# Reshaping a nanobody against a LigB dioxygenase subunit

The target was the catalytic LigB subunit of an aromatic ring-opening dioxygenase from Pseudonocardiaceae: MIDRVALVPQPPLLVPELVPGVLRETSAVREAAEEAVRWLRGGAGTWLAVGPGDGESCGHYEPWRHGSFVGYGADVRVSLADRDGAVPGDAAADLPLPVLMTGWLRARAGVAEARVEVVDAGSAPEECARVGRRLGRCAERIGLLVLGDGSTRHGQRAPGGPDERAAGFDEMVAAALAEVDVEALGSLDTAEAAELGASGRAPWQVAAGMARSRAVGDAEDDRKWRGEMLYSGAPFGVGYHVAIWERV

The starting binder was a 122-residue nanobody: QVQLQESGGGLVQAGGSLRLSCAASGSSLGIWLAGWYRQAPGKEREFVATIFNDGDTYYADSVKGRFTISRDNAKNTVYLQMNSLKPEDTAVYYCAVALPGSGSGGLGLQYWGQGTQVTVSS

Co-folded model of the target and the binder:
Amino acid sequence: MIDRVALVPQPPLLVPELVPGVLRETSAVREAAEEAVRWLRGGAGTWLAVGPGDGESCGHYEPWRHGSFVGYGADVRVSLADRDGAVPGDAAADLPLPVLMTGWLRARAGVAEARVEVVDAGSAPEECARVGRRLGRCAERIGLLVLGDGSTRHGQRAPGGPDERAAGFDEMVAAALAEVDVEALGSLDTAEAAELGASGRAPWQVAAGMARSRAVGDAEDDRKWRGEMLYSGAPFGVGYHVAIWERV
Amino acid sequence: QVQLQESGGGLVQAGGSLRLSCAASGSSLGIWLAGWYRQAPGKEREFVATIFNDGDTYYADSVKGRFTISRDNAKNTVYLQMNSLKPEDTAVYYCAVALPGSGSGGLGLQYWGQGTQVTVSS
Repeated sequence: MIDRVALVPQPPLLVPELVPGVLRETSAVREAAEEAVRWLRGGAGTWLAVGPGDGESCGHYEPWRHGSFVGYGADVRVSLADRDGAVPGDAAADLPLPVLMTGWLRARAGVAEARVEVVDAGSAPEECARVGRRLGRCAERIGLLVLGDGSTRHGQRAPGGPDERAAGFDEMVAAALAEVDVEALGSLDTAEAAELGASGRAPWQVAAGMARSRAVGDAEDDRKWRGEMLYSGAPFGVGYHVAIWERV
Repeated sequence: QVQLQESGGGLVQAGGSLRLSCAASGSSLGIWLAGWYRQAPGKEREFVATIFNDGDTYYADSVKGRFTISRDNAKNTVYLQMNSLKPEDTAVYYCAVALPGSGSGGLGLQYWGQGTQVTVSS
């Protein structure tokens, strides 16, 4: 049963070793993400993460998986579960970013193990909702970690180049995450999200599908959700959102 | 297919200067973010300097006032001007870049050069 959701961005800048120590703007989003995942740990000792991918990277990642951020510039080693001793030197460098980030976040929060579902970033809204409904029927007490970034097109600094639609897109996303507006999240357009470089569209639609579903083992349970936004901004031209959802 | 070619390293006496260059090829996309890092023998790689596509720069404290990062967008090239060099600046210097649309969603430097040796004699 899922009673808590943390929705966080997945940029490598969350990992201090990967960013110059002089970029103070990274501390605000990092602290918000850490607060969200510490709160998520308080509801369950095991996580399921959902994050975006493409092609062969899509699928299920079991707790025995481990990897490294070496492809992003530093050999920061991570695992999806607690380990005795160091992560092996042959850790898989090609693990998808959501898997690496889940390993990093779970260790920071003190969660013993996590699993990751990497969903195709281009998945249709209908398929995302279907995946979410399956998660909502889960009887296991588990924290849901939702990984995804907003538009990469905020202003002149943006890695995707500027697009005037980026501000309105991420403003609407922030409002929907804050209020658990599952209808607004479900209506996000696949083509527009792709054009704006927003990797979070499919994971957010999975989360919305989960929030609509009934919890297994308590058919009379109220499905109401309360949301709280911890951070929303675009400090480097990429929209980052940190939110938490709690079943009430 | 993206390739980074570093040049300009070598041997120099303390107090001297060197200019490192890093040219990016193999992509029609311009450099969004670039940085220089260095690694001395037996030490971890450390940050030196970063430059954004809008020209904003950041430096490690150990090099502020001595090193200058710059870029030439027309040539897809990033430079590191190193002045007042000290023996402690001896290291392999690595160029790293991020290109637009690289899929990282943030400040992840995704392309790295093979490095150029800088040796500062006393």

The target site consisted mostly of loops, including Q10–P11, L18–V22 and Q156–G160, along with F236 and V238. Helices contributed residues such as L13 and Y72, and strands added P52, G53 and Y240. Numbering runs sequentially along each chain, without an antibody scheme.

All structures and binding outcomes here were computed, and none was checked by experiment. Each candidate was built on, and compared with, the best design so far, called the reference. The first reference was the starting nanobody, which had no reliable pose on the target.

## W32Y + D56S

Combining W32Y in the binder's CDR1 with D56S in CDR2 reduced predicted binding. One substitution shrank an aromatic side chain and the other removed a negative charge. Neither design could be placed confidently, so contacts could not explain the difference.

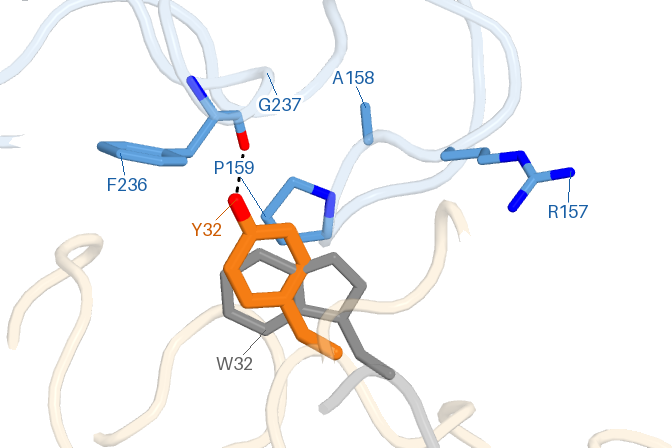
W32Y with target R157, A158, P159, F236 and G237, showing the old side chain in gray, the new one in orange and target residues in blue. The close-ups each come from a single predicted structure, whose polar contacts are dashed; the discussion ignores those that don't recur across predictions.

## P100E + L109F

The CDR3 substitutions P100E + L109F improved predicted binding, and this candidate became the reference. A credible pose emerged, in which binder E100 grazed target P159 and binder F109 brushed target G71 and Y72. Such faint contacts explained little. Removing proline may have freed the loop to adopt a better shape, but neither substitution was tested alone.

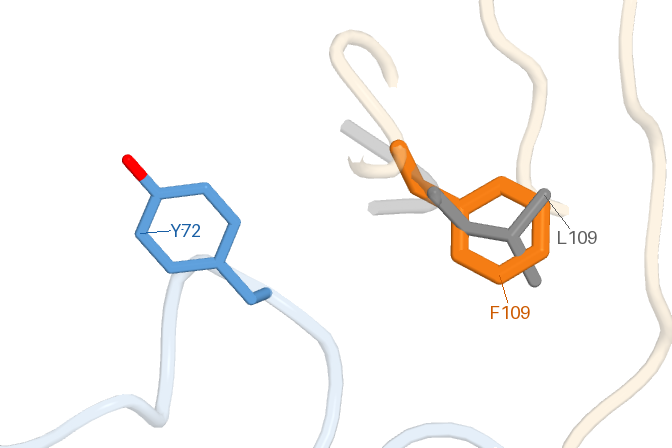
L109F beside target Y72.

## W32F + G106L

The candidate carrying W32F in CDR1 and G106L in CDR3 ranked far lower. Binder W32 had rested against target P159 and hydrogen-bonded to the backbone of target R157, while binder G106 lay just within reach of target P11 and P12. Afterward, no dependable pose remained. Phenylalanine lacks tryptophan's hydrogen-bond donor and leucine needs much more room than glycine, so either could have contributed.

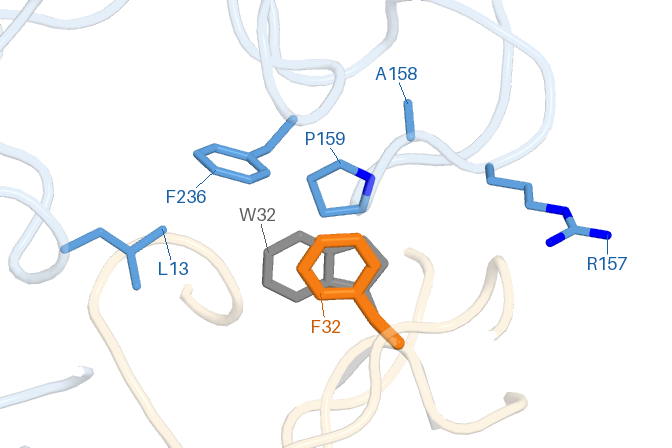
W32F with target L13, R157, A158, P159 and F236.

## L99I + F109I

Placing isoleucine at two CDR3 positions, L99I + F109I, was predicted to be harmful. Binder L99 had made no consistent target contact, and F109 had only skimmed target G71 and Y72, yet the pose became uncertain. Isoleucine branches close to the backbone, so a change in loop shape was a plausible cause.

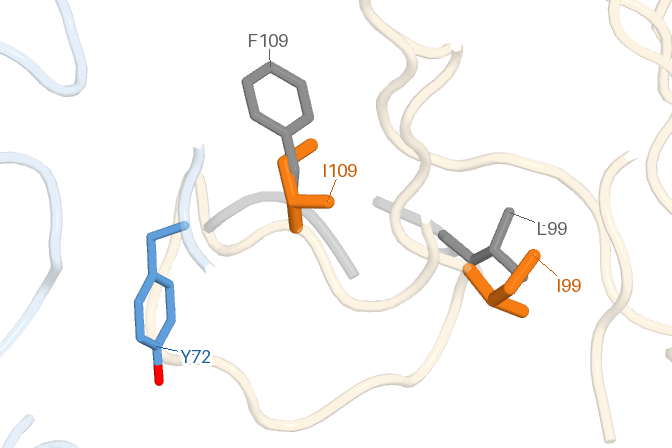
F109I and L99I with target Y72.

## F52W + Y58M

Predicted affinity was much lower with F52W + Y58M in CDR2. In the reference, binder F52 had leaned on target F236, and binder Y58 on target V22. The candidate had no convincing placement. A larger ring at 52 may have overfilled its space, or flexible methionine may have been a poor replacement for tyrosine's flat surface.

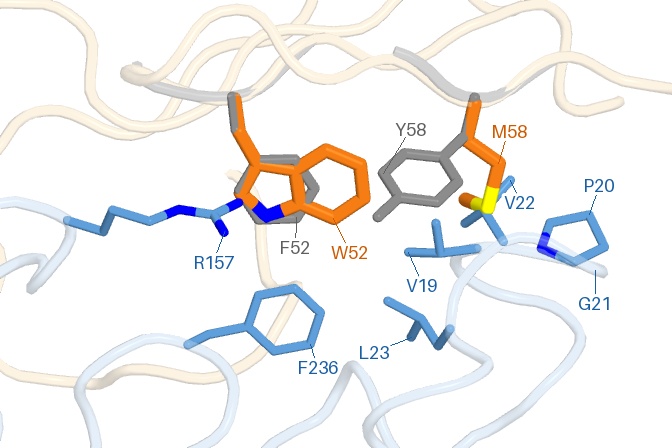
Y58M and F52W, overlaid on the earlier design's pose, with target V19–L23, R157 and F236.

## N53Y + D56Y

Two new CDR2 tyrosines, N53Y + D56Y, reduced predicted binding. Binder N53 had lightly touched target Q156 and R157, and binder D56 had formed a salt bridge with that arginine. With both replaced, the complex could not be modelled reliably. Lost charge and added bulk were both possible explanations.

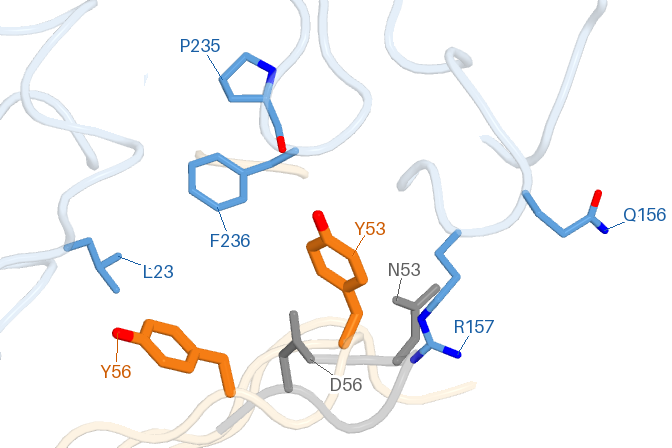
N53Y and D56Y with target L23, Q156, R157, P235 and F236.

## D56S

On its own, D56S in CDR2 was predicted to be helpful, and it was carried forward. The salt bridge to target R157 gave way to a glancing serine contact. Meanwhile, binder Y58 gained a hydrogen bond to R157 and packing against target E25.

That salt bridge was therefore dispensable in the model, perhaps because a small, neutral residue let its neighbors settle more favorably. The result also cast suspicion on W32Y in the first candidate, although the background differed.

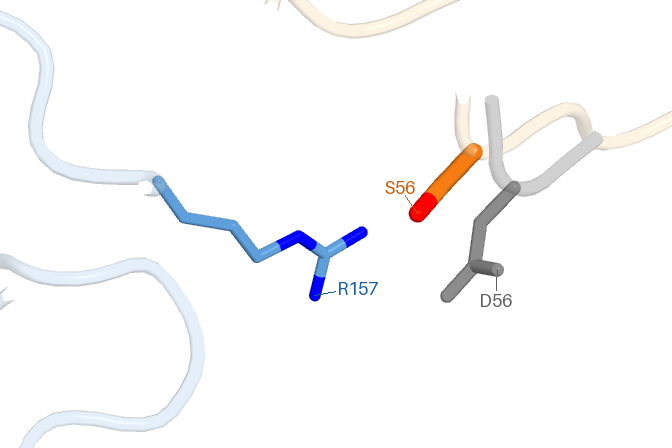
D56S beside target R157.

## D54G

Removing another CDR2 aspartate, through D54G, sharply reduced predicted binding. Binder D54 had both packed against target R157 and formed a salt bridge with it, and the glycine variant lacked a reliable pose. Unlike D56, this aspartate appeared to be an important partner for the arginine, though glycine's flexibility could also have unsettled the loop.

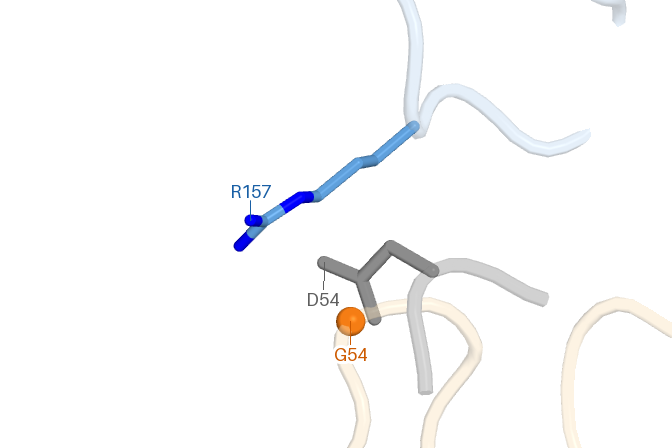
D54G beside target R157.

## W32F + F52N

Pairing W32F in CDR1 with F52N in CDR2 was predicted to be very harmful. Binder F52 had packed against target R157 and F236, while binder W32 had met target P159 and the R157 backbone. No trustworthy pose survived. Small, polar asparagine probably could not reproduce the ring's packing, but its effect could not be separated from that of W32F.

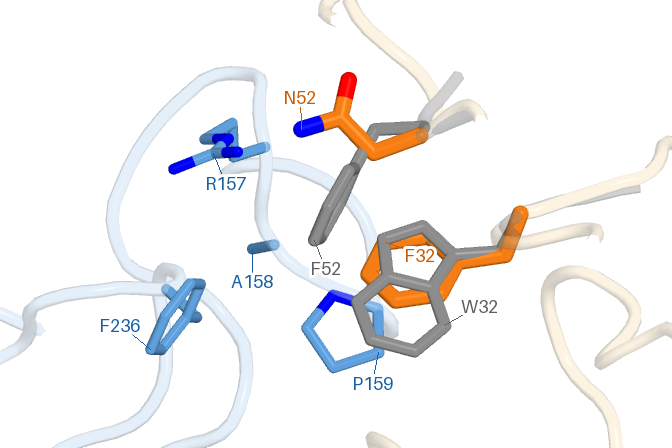
F52N and W32F, overlaid on the earlier design's pose, with target R157, A158, P159 and F236.

## D54L + Y58T

With D54L + Y58T in CDR2, the candidate ranked far below the reference, and its placement became uncertain. Leucine could not supply binder D54's salt bridge to target R157. Binder Y58 had lain across target G21, V22 and E25 while hydrogen-bonding to E25 and R157. Threonine kept a hydroxyl but was probably too short to reach the same partners.

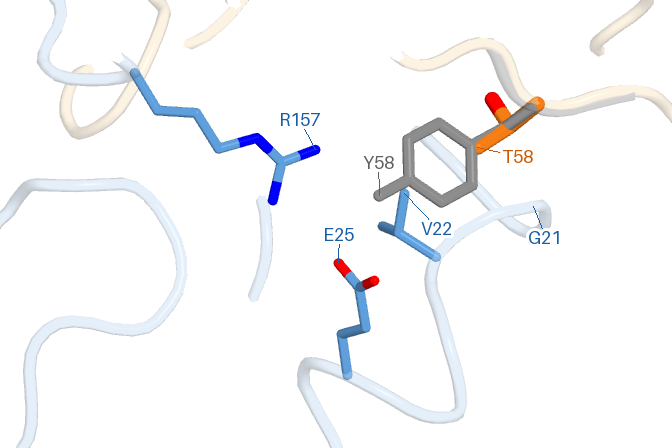
Y58T, overlaid on the earlier design's pose, with target G21, V22, E25 and R157.

## W32A + G101W

W32A in CDR1 together with G101W in CDR3 raised predicted affinity, giving a new reference. Binder A32 still packed against target P159 but lost the hydrogen bond to target R157. Binder W101 kept glycine's backbone hydrogen bond with P159 and added packing against target T152.

Nearby, binder N53 gained a hydrogen bond to the target A158 backbone, while binder D54 and E100 settled against target Q156 and P159, respectively. Tryptophan at 32 was thus not essential, at least with one at 101. Removing one bulky ring may have made room for the other.

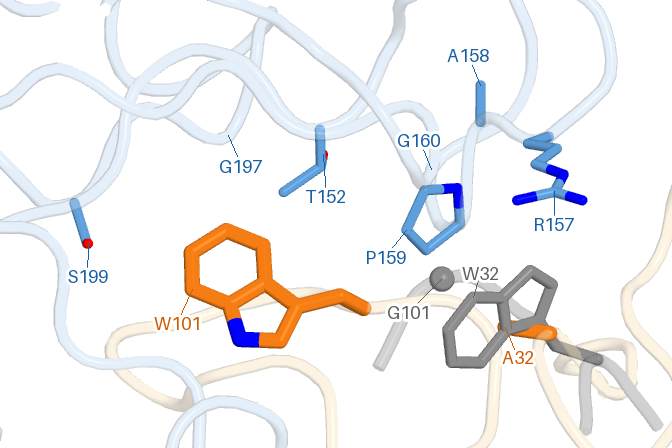
G101W and W32A with target T152, R157–G160, G197 and S199.

## G30S + A98G

Predicted binding improved greatly with G30S in CDR1 and A98G in CDR3, and both were kept. Binder position 30 went from no lasting contact to a light touch on target P159, while position 98 had no stable target contact before or after.

The larger changes occurred elsewhere. Binder E100 gained packing on target G160, binder W101 reached target V238, and the backbone of binder G105 hydrogen-bonded to target Q10. Hydrogen bonds from binder Y58 to target E25 and from the binder W101 backbone to target P159 were lost. The pair seemingly worked indirectly, by repositioning the loops.

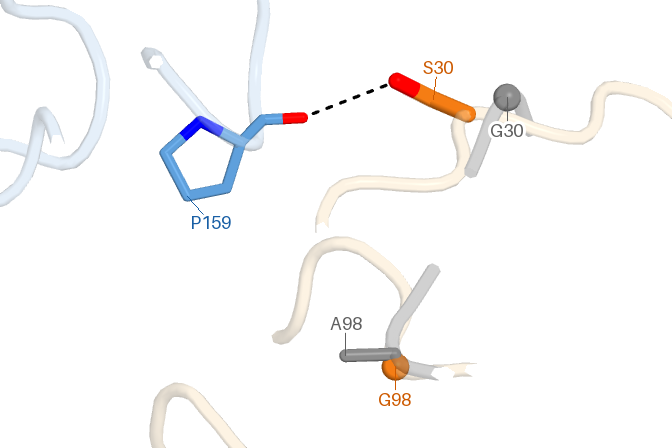
G30S and A98G with target P159.

## N53Q + G105D

N53Q in CDR2 plus G105D in CDR3 left predicted affinity far lower. Binder N53 had packed against target R157 and hydrogen-bonded to the backbones of R157 and A158. The longer glutamine merely brushed target A158 and P159. Binder D105 lost glycine's backbone bond to target Q10 and sat loosely near target P12, Y72 and L97, largely nonpolar company for a charge.

Binder L107 picked up packing on target P159, but binder Q110 lost its packing on Y72. A disrupted hydrogen-bond geometry at either substituted position could have explained the drop.

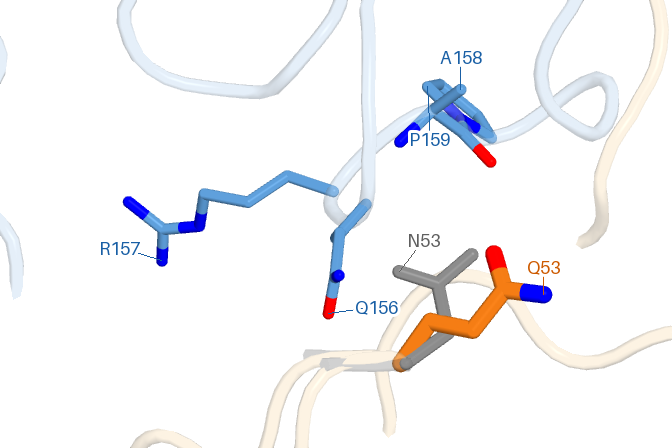
N53Q with target Q156, R157, A158 and P159.

## S104V + L107Y

The CDR3 pair S104V + L107Y was predicted to be strongly harmful. Binder S104 had nestled against target P52 and G53. Binder L107 had packed against target L13 and F236 and shared a backbone hydrogen bond with L13. The candidate had no well-defined pose, suggesting that at least one larger side chain did not fit.

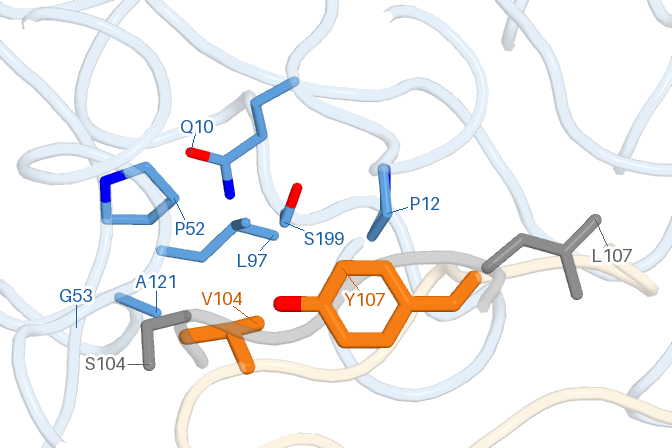
L107Y and S104V with target Q10, P12, P52, G53, L97, A121 and S199.

## G105L + G106I

Replacing adjacent CDR3 glycines, through G105L + G106I, greatly reduced predicted binding. Binder G105 had offered its backbone to target Q10, and binder G106 had skirted target P11, P12, L97 and D149. Confidence in the pose disappeared. This stretch probably needed glycine's small size or backbone freedom, consistent with the earlier candidates containing G106L and G105D.

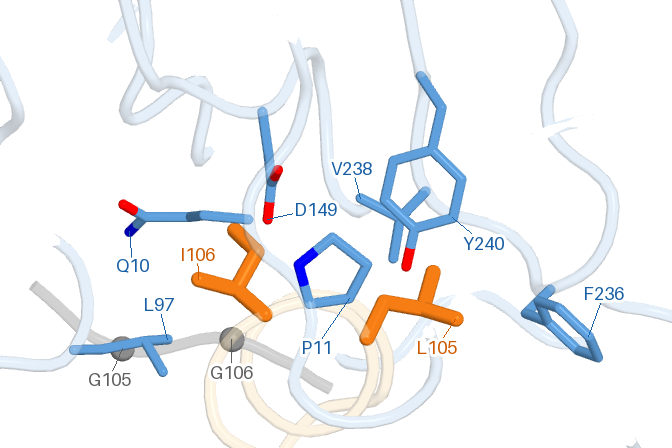
G105L and G106I, overlaid on the earlier design's pose, with target Q10, P11, L97, D149, F236, V238 and Y240.

## G30S + W32A + D56S + A98G + P100E + G101W + L109F

The best design overall was the reference established by G30S + A98G. It ranked far higher than the start and had a confidently predicted interface.

Its sequence was: QVQLQESGGGLVQAGGSLRLSCAASGSSLSIALAGWYRQAPGKEREFVATIFNDGSTYYADSVKGRFTISRDNAKNTVYLQMNSLKPEDTAVYYCAVGLEWSGSGGLGFQYWGQGTQVTVSS

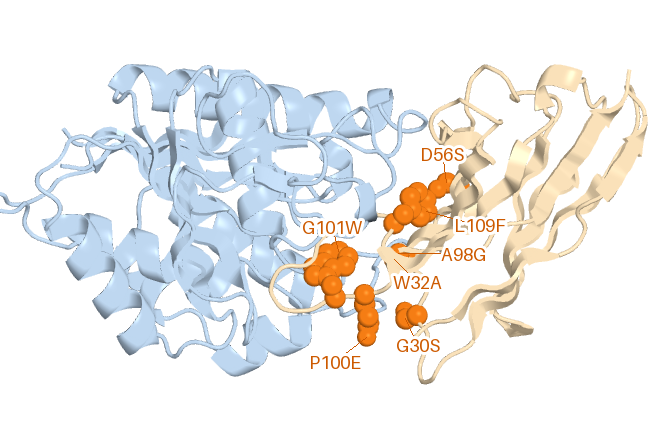
The whole final complex, with the target in pale blue, the binder in pale orange and side chains that differ from the start as orange spheres.

## What this target wants from a binder

The predictions favored a CDR2 gathered around target R157: aspartate at binder 54 for the salt bridge, asparagine at 53 for hydrogen bonds to the target backbone, and serine at 56, which ultimately hydrogen-bonded to the arginine. The binder's aromatic F52 and Y58 extended this patch to target V22, with F52 also covering target F236.

In CDR3, they favored E100 and W101 against target P159, alongside a small residue at binder 32. Next came compact S104, glycines at 105 and 106, and leucine at 107 against target L13 and F236. Binder S30 and G98 were favored as a pair despite little direct contact.

Binder F47 and F109 covered target V19, binder Q110 and W112 met target Y72, and binder Y37 hydrogen-bonded to the target L18 backbone. Of these positions, only 109 was varied.

The clearest thing to avoid was losing binder D54, whose replacement by glycine was predicted to be very harmful on its own. Paired substitutions also argued, less directly, against enlarging binder 53 or 104–107, replacing F52 or Y58, and putting isoleucine at both 99 and 109.